# Shaping a minibinder against MprA

A phenylalanine sits in a loop of the transcriptional repressor MprA from Bacillota, followed by a leucine and a proline. This nonpolar patch and the nearby helices form the site for an 89-residue minibinder.

Target sequence: MKPTINDQIAMYCNLLNEWYVAYAAYAKSMGLSNTALDILTTIYENPNCTQEDIAESCFLPKQTVNAVVTSFLKDGWVQLEELPSDRRNKTVNLTAEGLAKAREIMDKVHSCEITAMSQLTEDERDTLLKLTKTYIHKCSQAMAENIE

Starting binder: GVKELIDELEAVLGRPFREYLERKLRENGLTDVEGGPLTRDAAAVIRAAFNEYTEENAEMVLGDPELSRKVFRSSLKLAAIAEEFRRQR

Backbone model:
């Protein structure tokens, strides 16, 4: 029996949830919550960020950010530095050990992404990108056209 | 407001999610927020709790296509709320 359009929309959303869950499970296997991974990535990509910057960028509760950064301090992955202009808002910076750890984690995730994408032929990858772009753009356009 | 958002999410994930969320709000010092407007701090806790709960209950969500659709739509709404607060810097 062929799926209806409603079935296909539900299947698409379920696949997106499965994808998110796979990333979360992999982070957990490396000893990190998804939240901790997001914070670590933010610190890696944004030298000299503050905990307030992290909370804003990740849209996380300040107490959650503080708890995770405190854990990274205890593990030796980050260090805090005072800003000359704002001594209450210290910057969070990776140590050499923290940088190596962040790179290791990110390389492992990227390796999984490469492995998965490489299981498709070039034509399949092109088709995947085209169809995904088409659906997302058509859906976004339809929603935009119905905004009053 | 906070109450309307919480009620909406409870309708999707049930009373166990509401109990989980109430605990997260208490842990963040936000015990009396339900009668007021949706603040940035409350929105951040609600979104974090929603994401954590769905991760911890992935088997339930992935096993039910209708629930998966509702969870995905709720995640988009929470992301939009987060973006709105970022623009208010």

The binder's helices 3 and 4 flank the target's F59 and extend to the target helix bearing N14 and N17. Each step alters the template, meaning the best design so far. All structures and effects on binding are computed, not measured.

## R40→N

Can a short amide stand in for this helix 3 arginine? No: the variant ranks far worse. R40 lies against the target's F59 and hydrogen-bonds to the backbone of its A55. Asparagine probably lacks the reach, though the variant cannot be placed reliably enough to tell. R40 stays.

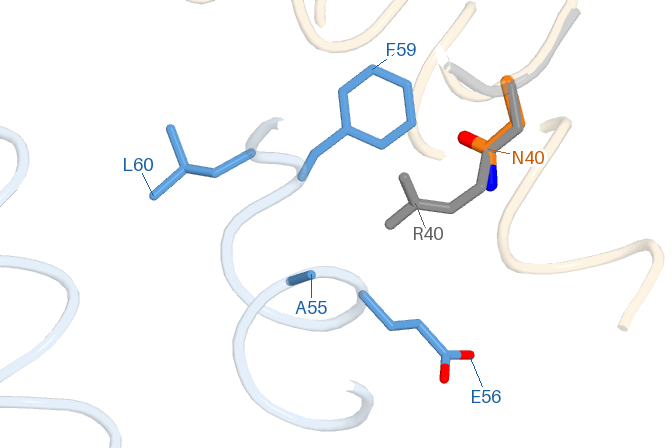
R40→N, with the old side chain gray, the new one orange, and target A55, E56, F59 and L60 blue. Dashes in these pictures mark polar contacts in a single prediction; only those that persist from model to model count as bonds in the text.

## A48→W

What happens when a helix 3 alanine becomes the largest side chain? The design ranks far better and becomes the template. Alanine touches only the target's P61, whereas tryptophan covers its L60, P61 and T64 and hydrogen-bonds to its T35. The binder's E52 gains a bond to that threonine too. The ring appears to fill unused space while satisfying a polar group.

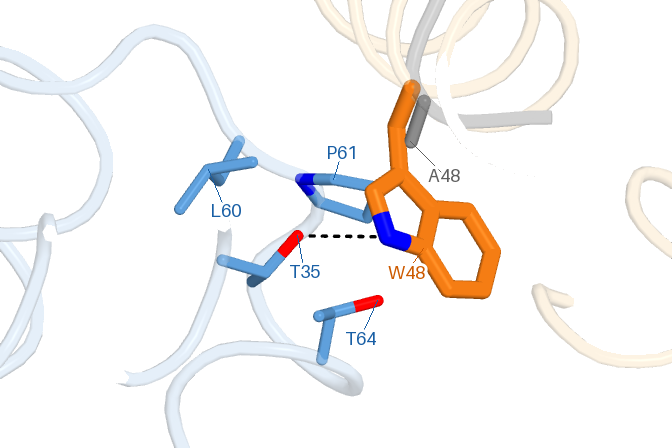
A48→W beside target T35, L60, P61 and T64.

## A82→F + R89→Y

How do two aromatics fare near the binder's C-terminus? They are predicted to weaken binding greatly and are dropped. F82 in helix 4 meets the target's F59, as alanine does, and the binder's R47 gains contact there. In the closing loop, Y89 gives up arginine's salt bridge to target E56 and finds no lasting partner. Crowding, the lost charge or both could be responsible.

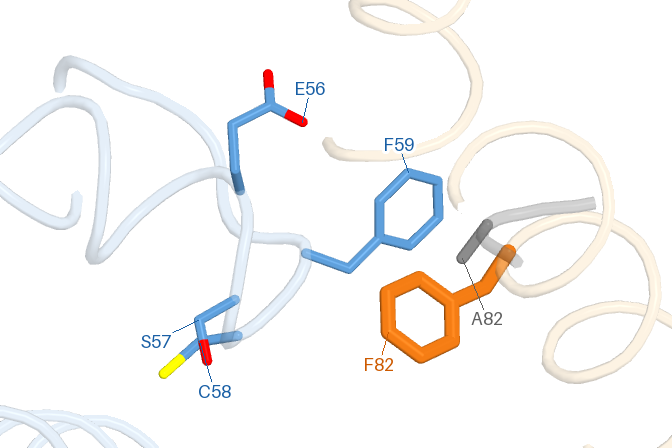
A82→F beside target E56, S57, C58 and F59.

## R86→M

Does this helix 4 position need its charge? Apparently not, since methionine ranks about the same. In the template, R86 only grazes the target's E56, S57 and F59, while M86 rests on that phenylalanine. Little seems lost or gained, and the template stands.

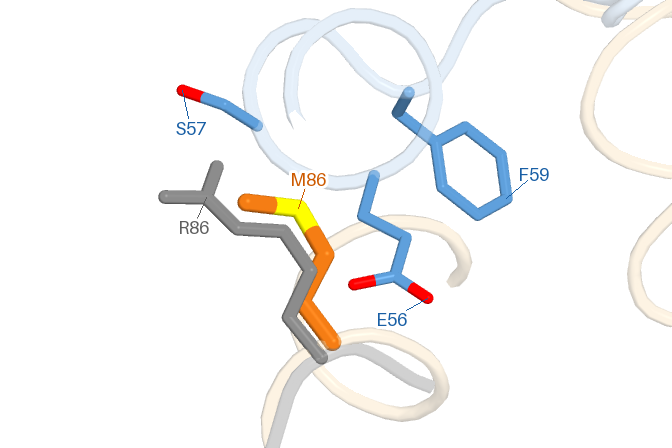
R86→M beside target E56, S57 and F59.

## N28→H + N51→L

What comes of replacing asparagines in helices 2 and 3? The ranking hardly moves, and neither change is kept. H28 retains contact with the target's Q63, reaches its P61 and hydrogen-bonds to its T64. Either residue at binder position 51 merely brushes target Y20. Added contacts need not improve a design.

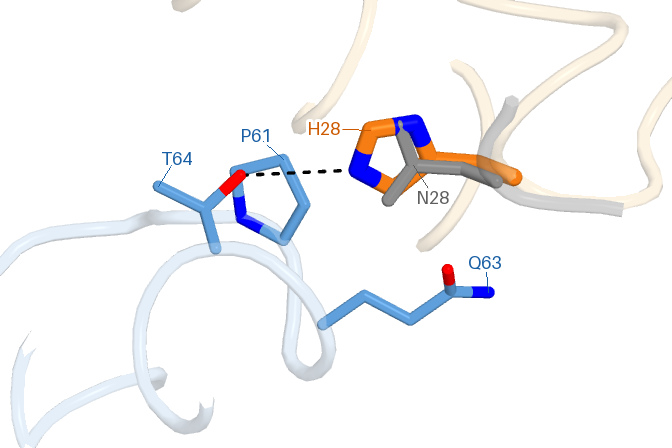
N28→H beside target P61, Q63 and T64.

## R47→K + L62→M

Do two conservative swaps in helix 3 matter? Together they leave predicted binding about level. K47 settles against the target's F59, which arginine only skims. M62 keeps leucine's contacts with target E18 and V21, but loses target N17 and the backbone hydrogen bond to target N14. The binder's E55 also leaves target A24. Gains and losses may cancel, and the template is unchanged.

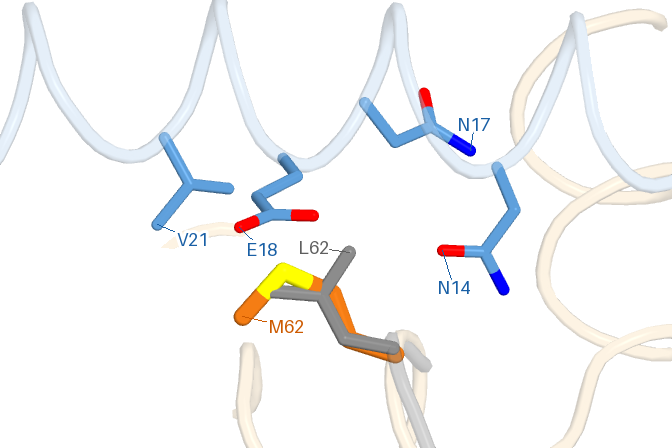
L62→M beside target N14, N17, E18 and V21.

## P65→L + R86→K

What about changing both ends of helix 4? The pair ranks better and is carried forward. Proline scarcely reaches the target's A10 and N14, while leucine lies against its M11 and N14. K86 replaces arginine's glancing contacts with a hydrogen bond to the backbone of target S57. Either the added nonpolar contact or the bond could account for the gain.

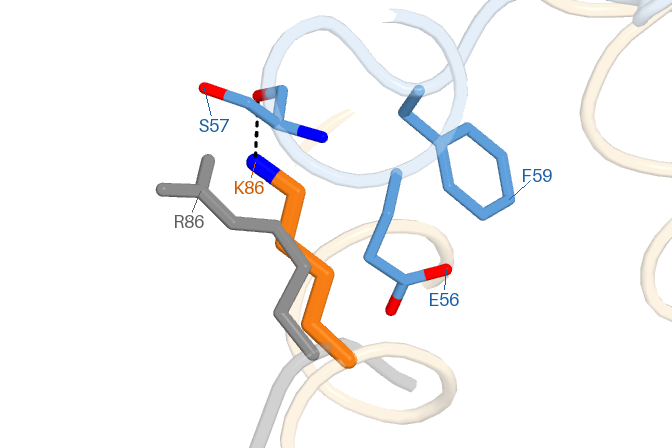
R86→K beside target E56, S57 and F59.

## E27→Y + N28→W

Is helix 2 a place for large rings? These two rank far worse and are discarded. E27 has a marginal contact with the target's Q63, and Y27 has no stable one. W28 keeps asparagine's contact with that glutamine and adds target T64. The contacts do not explain so large a drop.

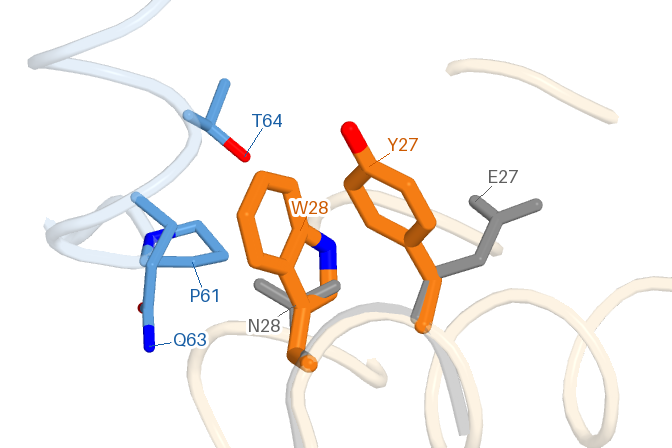
E27→Y + N28→W beside target P61, Q63 and T64.

## V61→S + A82→M

How does a serine in helix 3 combine with a methionine in helix 4? Predicted binding weakens sharply, so the template stays. S61 hydrogen-bonds to the target's N17, which valine hardly meets, and the binder's G63 gains a backbone bond to target N14. However, the backbone bonds from binder L62 to target N14 and binder S68 to target N17 disappear. M82 still touches target F59. Both the rearranged bonds and the added bulk are suspects.

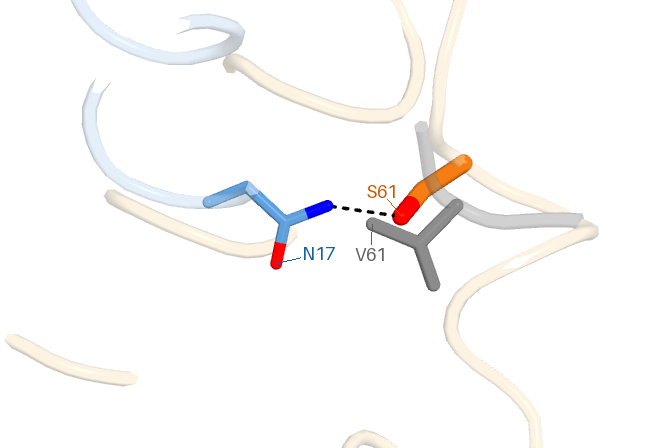
V61→S beside target N17.

## V45→Y

Does a ring suit this helix 3 position? Tyrosine ranks worse, and valine remains. Both touch only the target's P61, so the extra bulk finds no new partner, though the contacts show no clear cause for the loss.

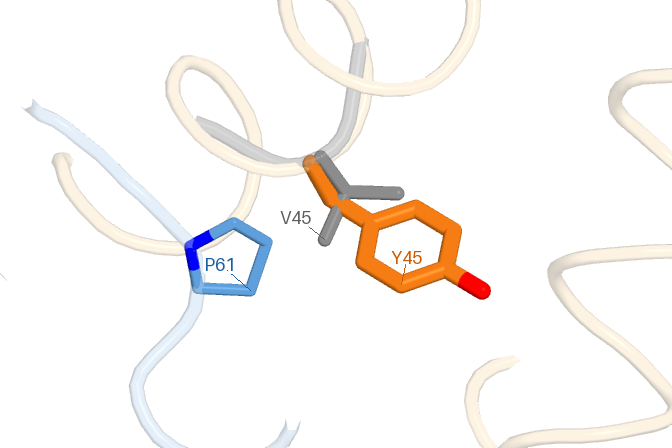
V45→Y beside target P61.

## S68→T

How much can one methyl group in helix 4 matter? It is predicted to weaken binding greatly. Threonine keeps serine's hydrogen bond to the target's N14 and adds contact with its C13, but loses the backbone bond to its N17. The binder's L65 also comes away from target M11. The branched side chain may push closely fitted helices apart. Serine is retained.

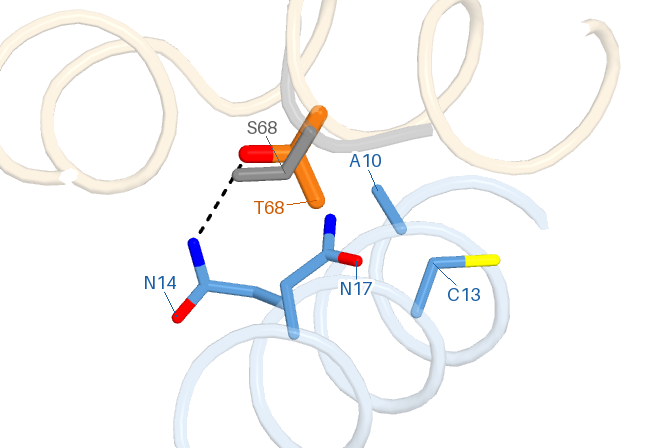
S68→T beside target A10, C13, N14 and N17.

## F85→N

Can an amide replace this helix 4 ring? The variant ranks worse and is set aside. Both side chains meet the target's F59, but a small polar group is probably a poorer partner for its aromatic surface.

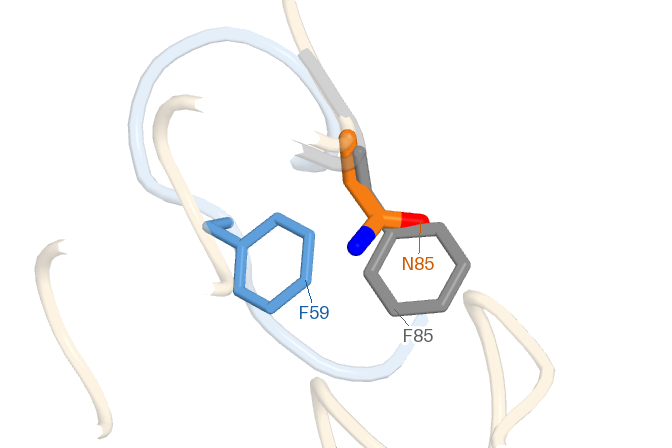
F85→N beside target F59.

## R47→K + F72→M

What if lysine returns at 47, now with a methionine in helix 4? This pair is predicted to strengthen binding and joins the template. K47 again makes fuller contact with the target's F59, and M72 touches target C13 and L16, just as phenylalanine does. A flexible chain may fit there more comfortably, but neither change is tested alone.

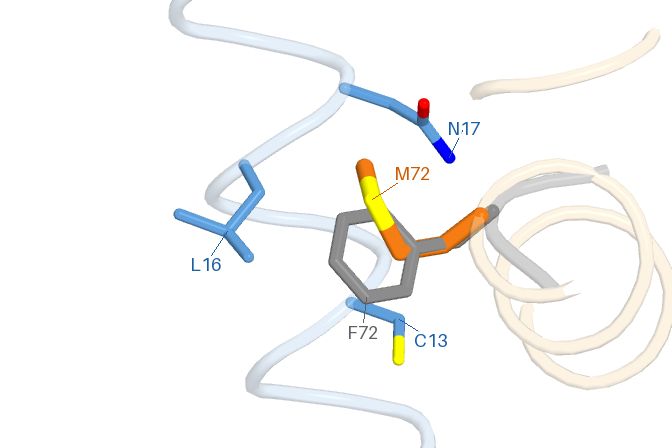
F72→M beside target C13, L16 and N17.

## L62→H

Will histidine serve in place of this helix 3 leucine? It ranks far worse, so leucine stays. The backbone bond to the target's N14 and contact with its E18 survive, but contacts with its N17 and V21 go. A polar ring seems unable to supply the nonpolar cover that both leucine and methionine give that valine.

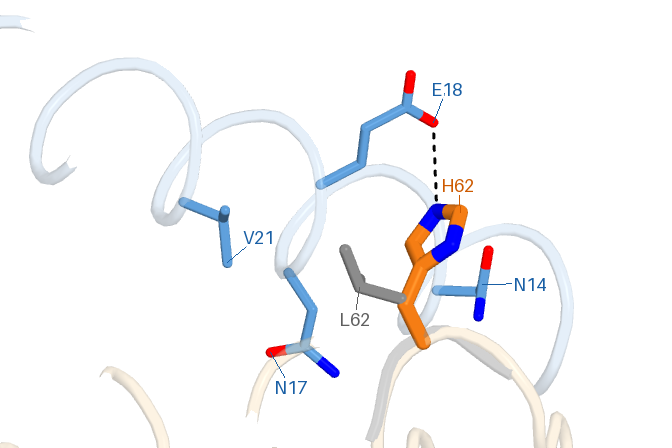
L62→H beside target N14, N17, E18 and V21.

## W48→Y

Must the ring at 48 be tryptophan? Tyrosine ranks about equally, although the template keeps W48. Y48 covers the target's L60, P61 and T64 and touches its T35 without the hydrogen bond. This suggests that aromatic coverage matters more than that bond.

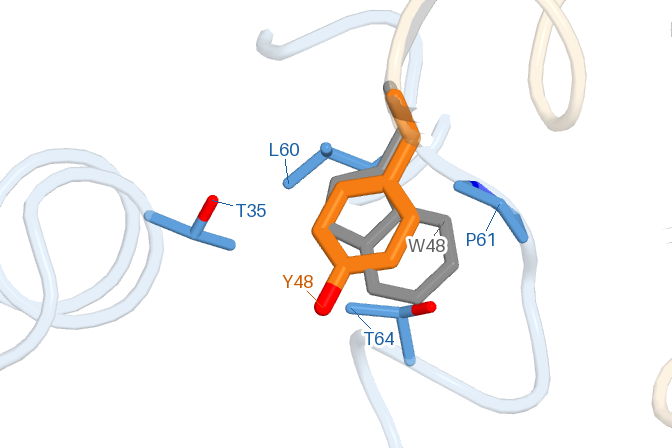
W48→Y beside target T35, L60, P61 and T64.

## A44→E + R69→E

What do glutamates do in helices 3 and 4? They are predicted to weaken binding and are not kept. E44 retains alanine's contacts, placing a charge against the target's nonpolar F59, L60 and P61. E69 still meets target A10 and C13, but loses target I9 and arginine's hydrogen bond to target N6. Elsewhere, binder K86 gains target F59, while binder R40 loses its bond to target A55 and binder R89 loses packing against target E56. Either change could carry the cost.

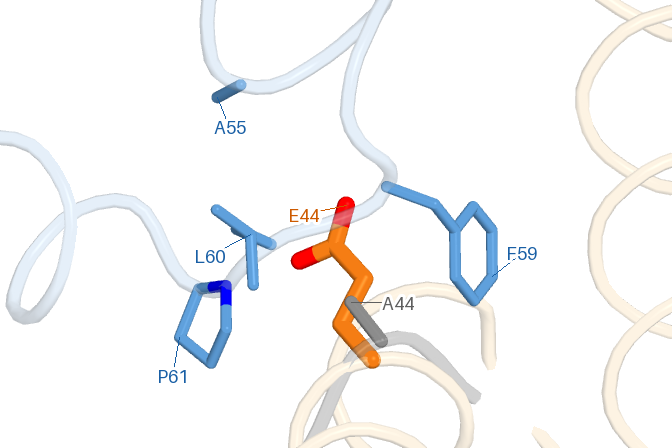
A44→E beside target A55, F59, L60 and P61.

## M72→F + A82→I

How does helix 4 take a restored phenylalanine together with an isoleucine? The result ranks far worse, leaving the template as it is. F72 still meets the target's C13 and L16, and I82 its F59. Binder K47 gains hydrogen bonds to the backbone of target C58 and F59, while binder R40 loses its bond to target A55. Every enlargement of A82 accompanies a large drop, which suggests crowding, but each comes with a second change.

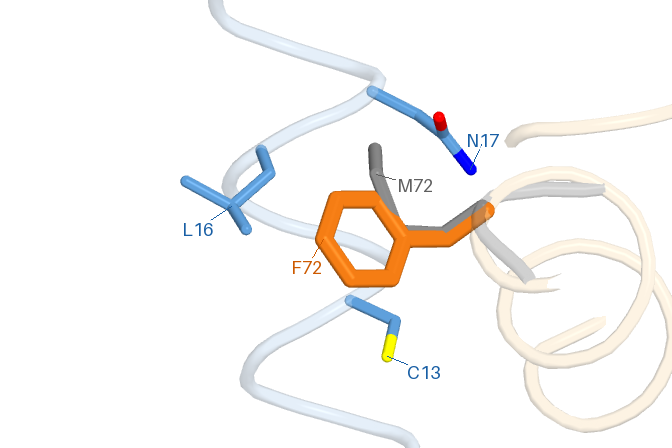
M72→F beside target C13, L16 and N17.

## What MprA wants from a binder

The best design carries A48→W + P65→L + R86→K + R47→K + F72→M. It ranks far better than the start, and its interface is predicted with confidence.

Final sequence: GVKELIDELEAVLGRPFREYLERKLRENGLTDVEGGPLTRDAAAVIKWAFNEYTEENAEMVLGDLELSRKVMRSSLKLAAIAEEFKRQR

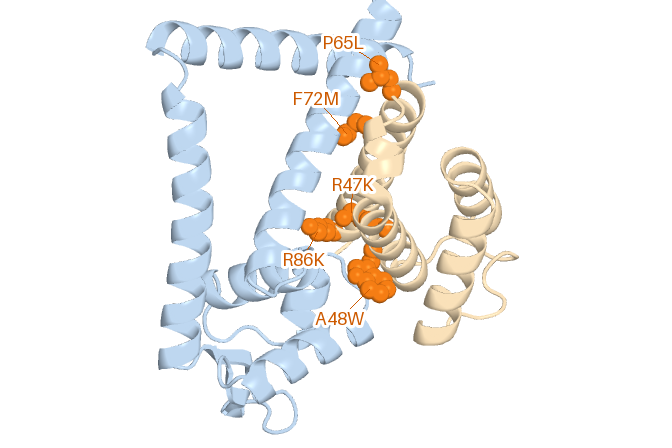
The final complex, with the target pale blue, the binder pale orange, and side chains that differ from the start as orange spheres.

Around the target's F59 loop, the predictions favor a broad aromatic at binder position 48, either tryptophan or tyrosine, along with arginine at 40, phenylalanine at 85 and a compact valine at 45. Paired changes give more tentative support to alanines at 44 and 82 and to an arginine at 89 facing target E56. Lysines suit binder positions 47 and 86, though charge at 86 appears optional.

Along the target's N14 helix, the predictions favor a nonpolar leucine at binder position 62 and a small serine at 68, with their backbone hydrogen bonds intact. The binder's L65, R69 and M72 complete this face, again on evidence from pairs.

They argue against branching at 68 and against polar replacements at 62 or 85. Less directly, they disfavor bulk at 82, large rings together at 27 and 28, and acids together at 44 and 69.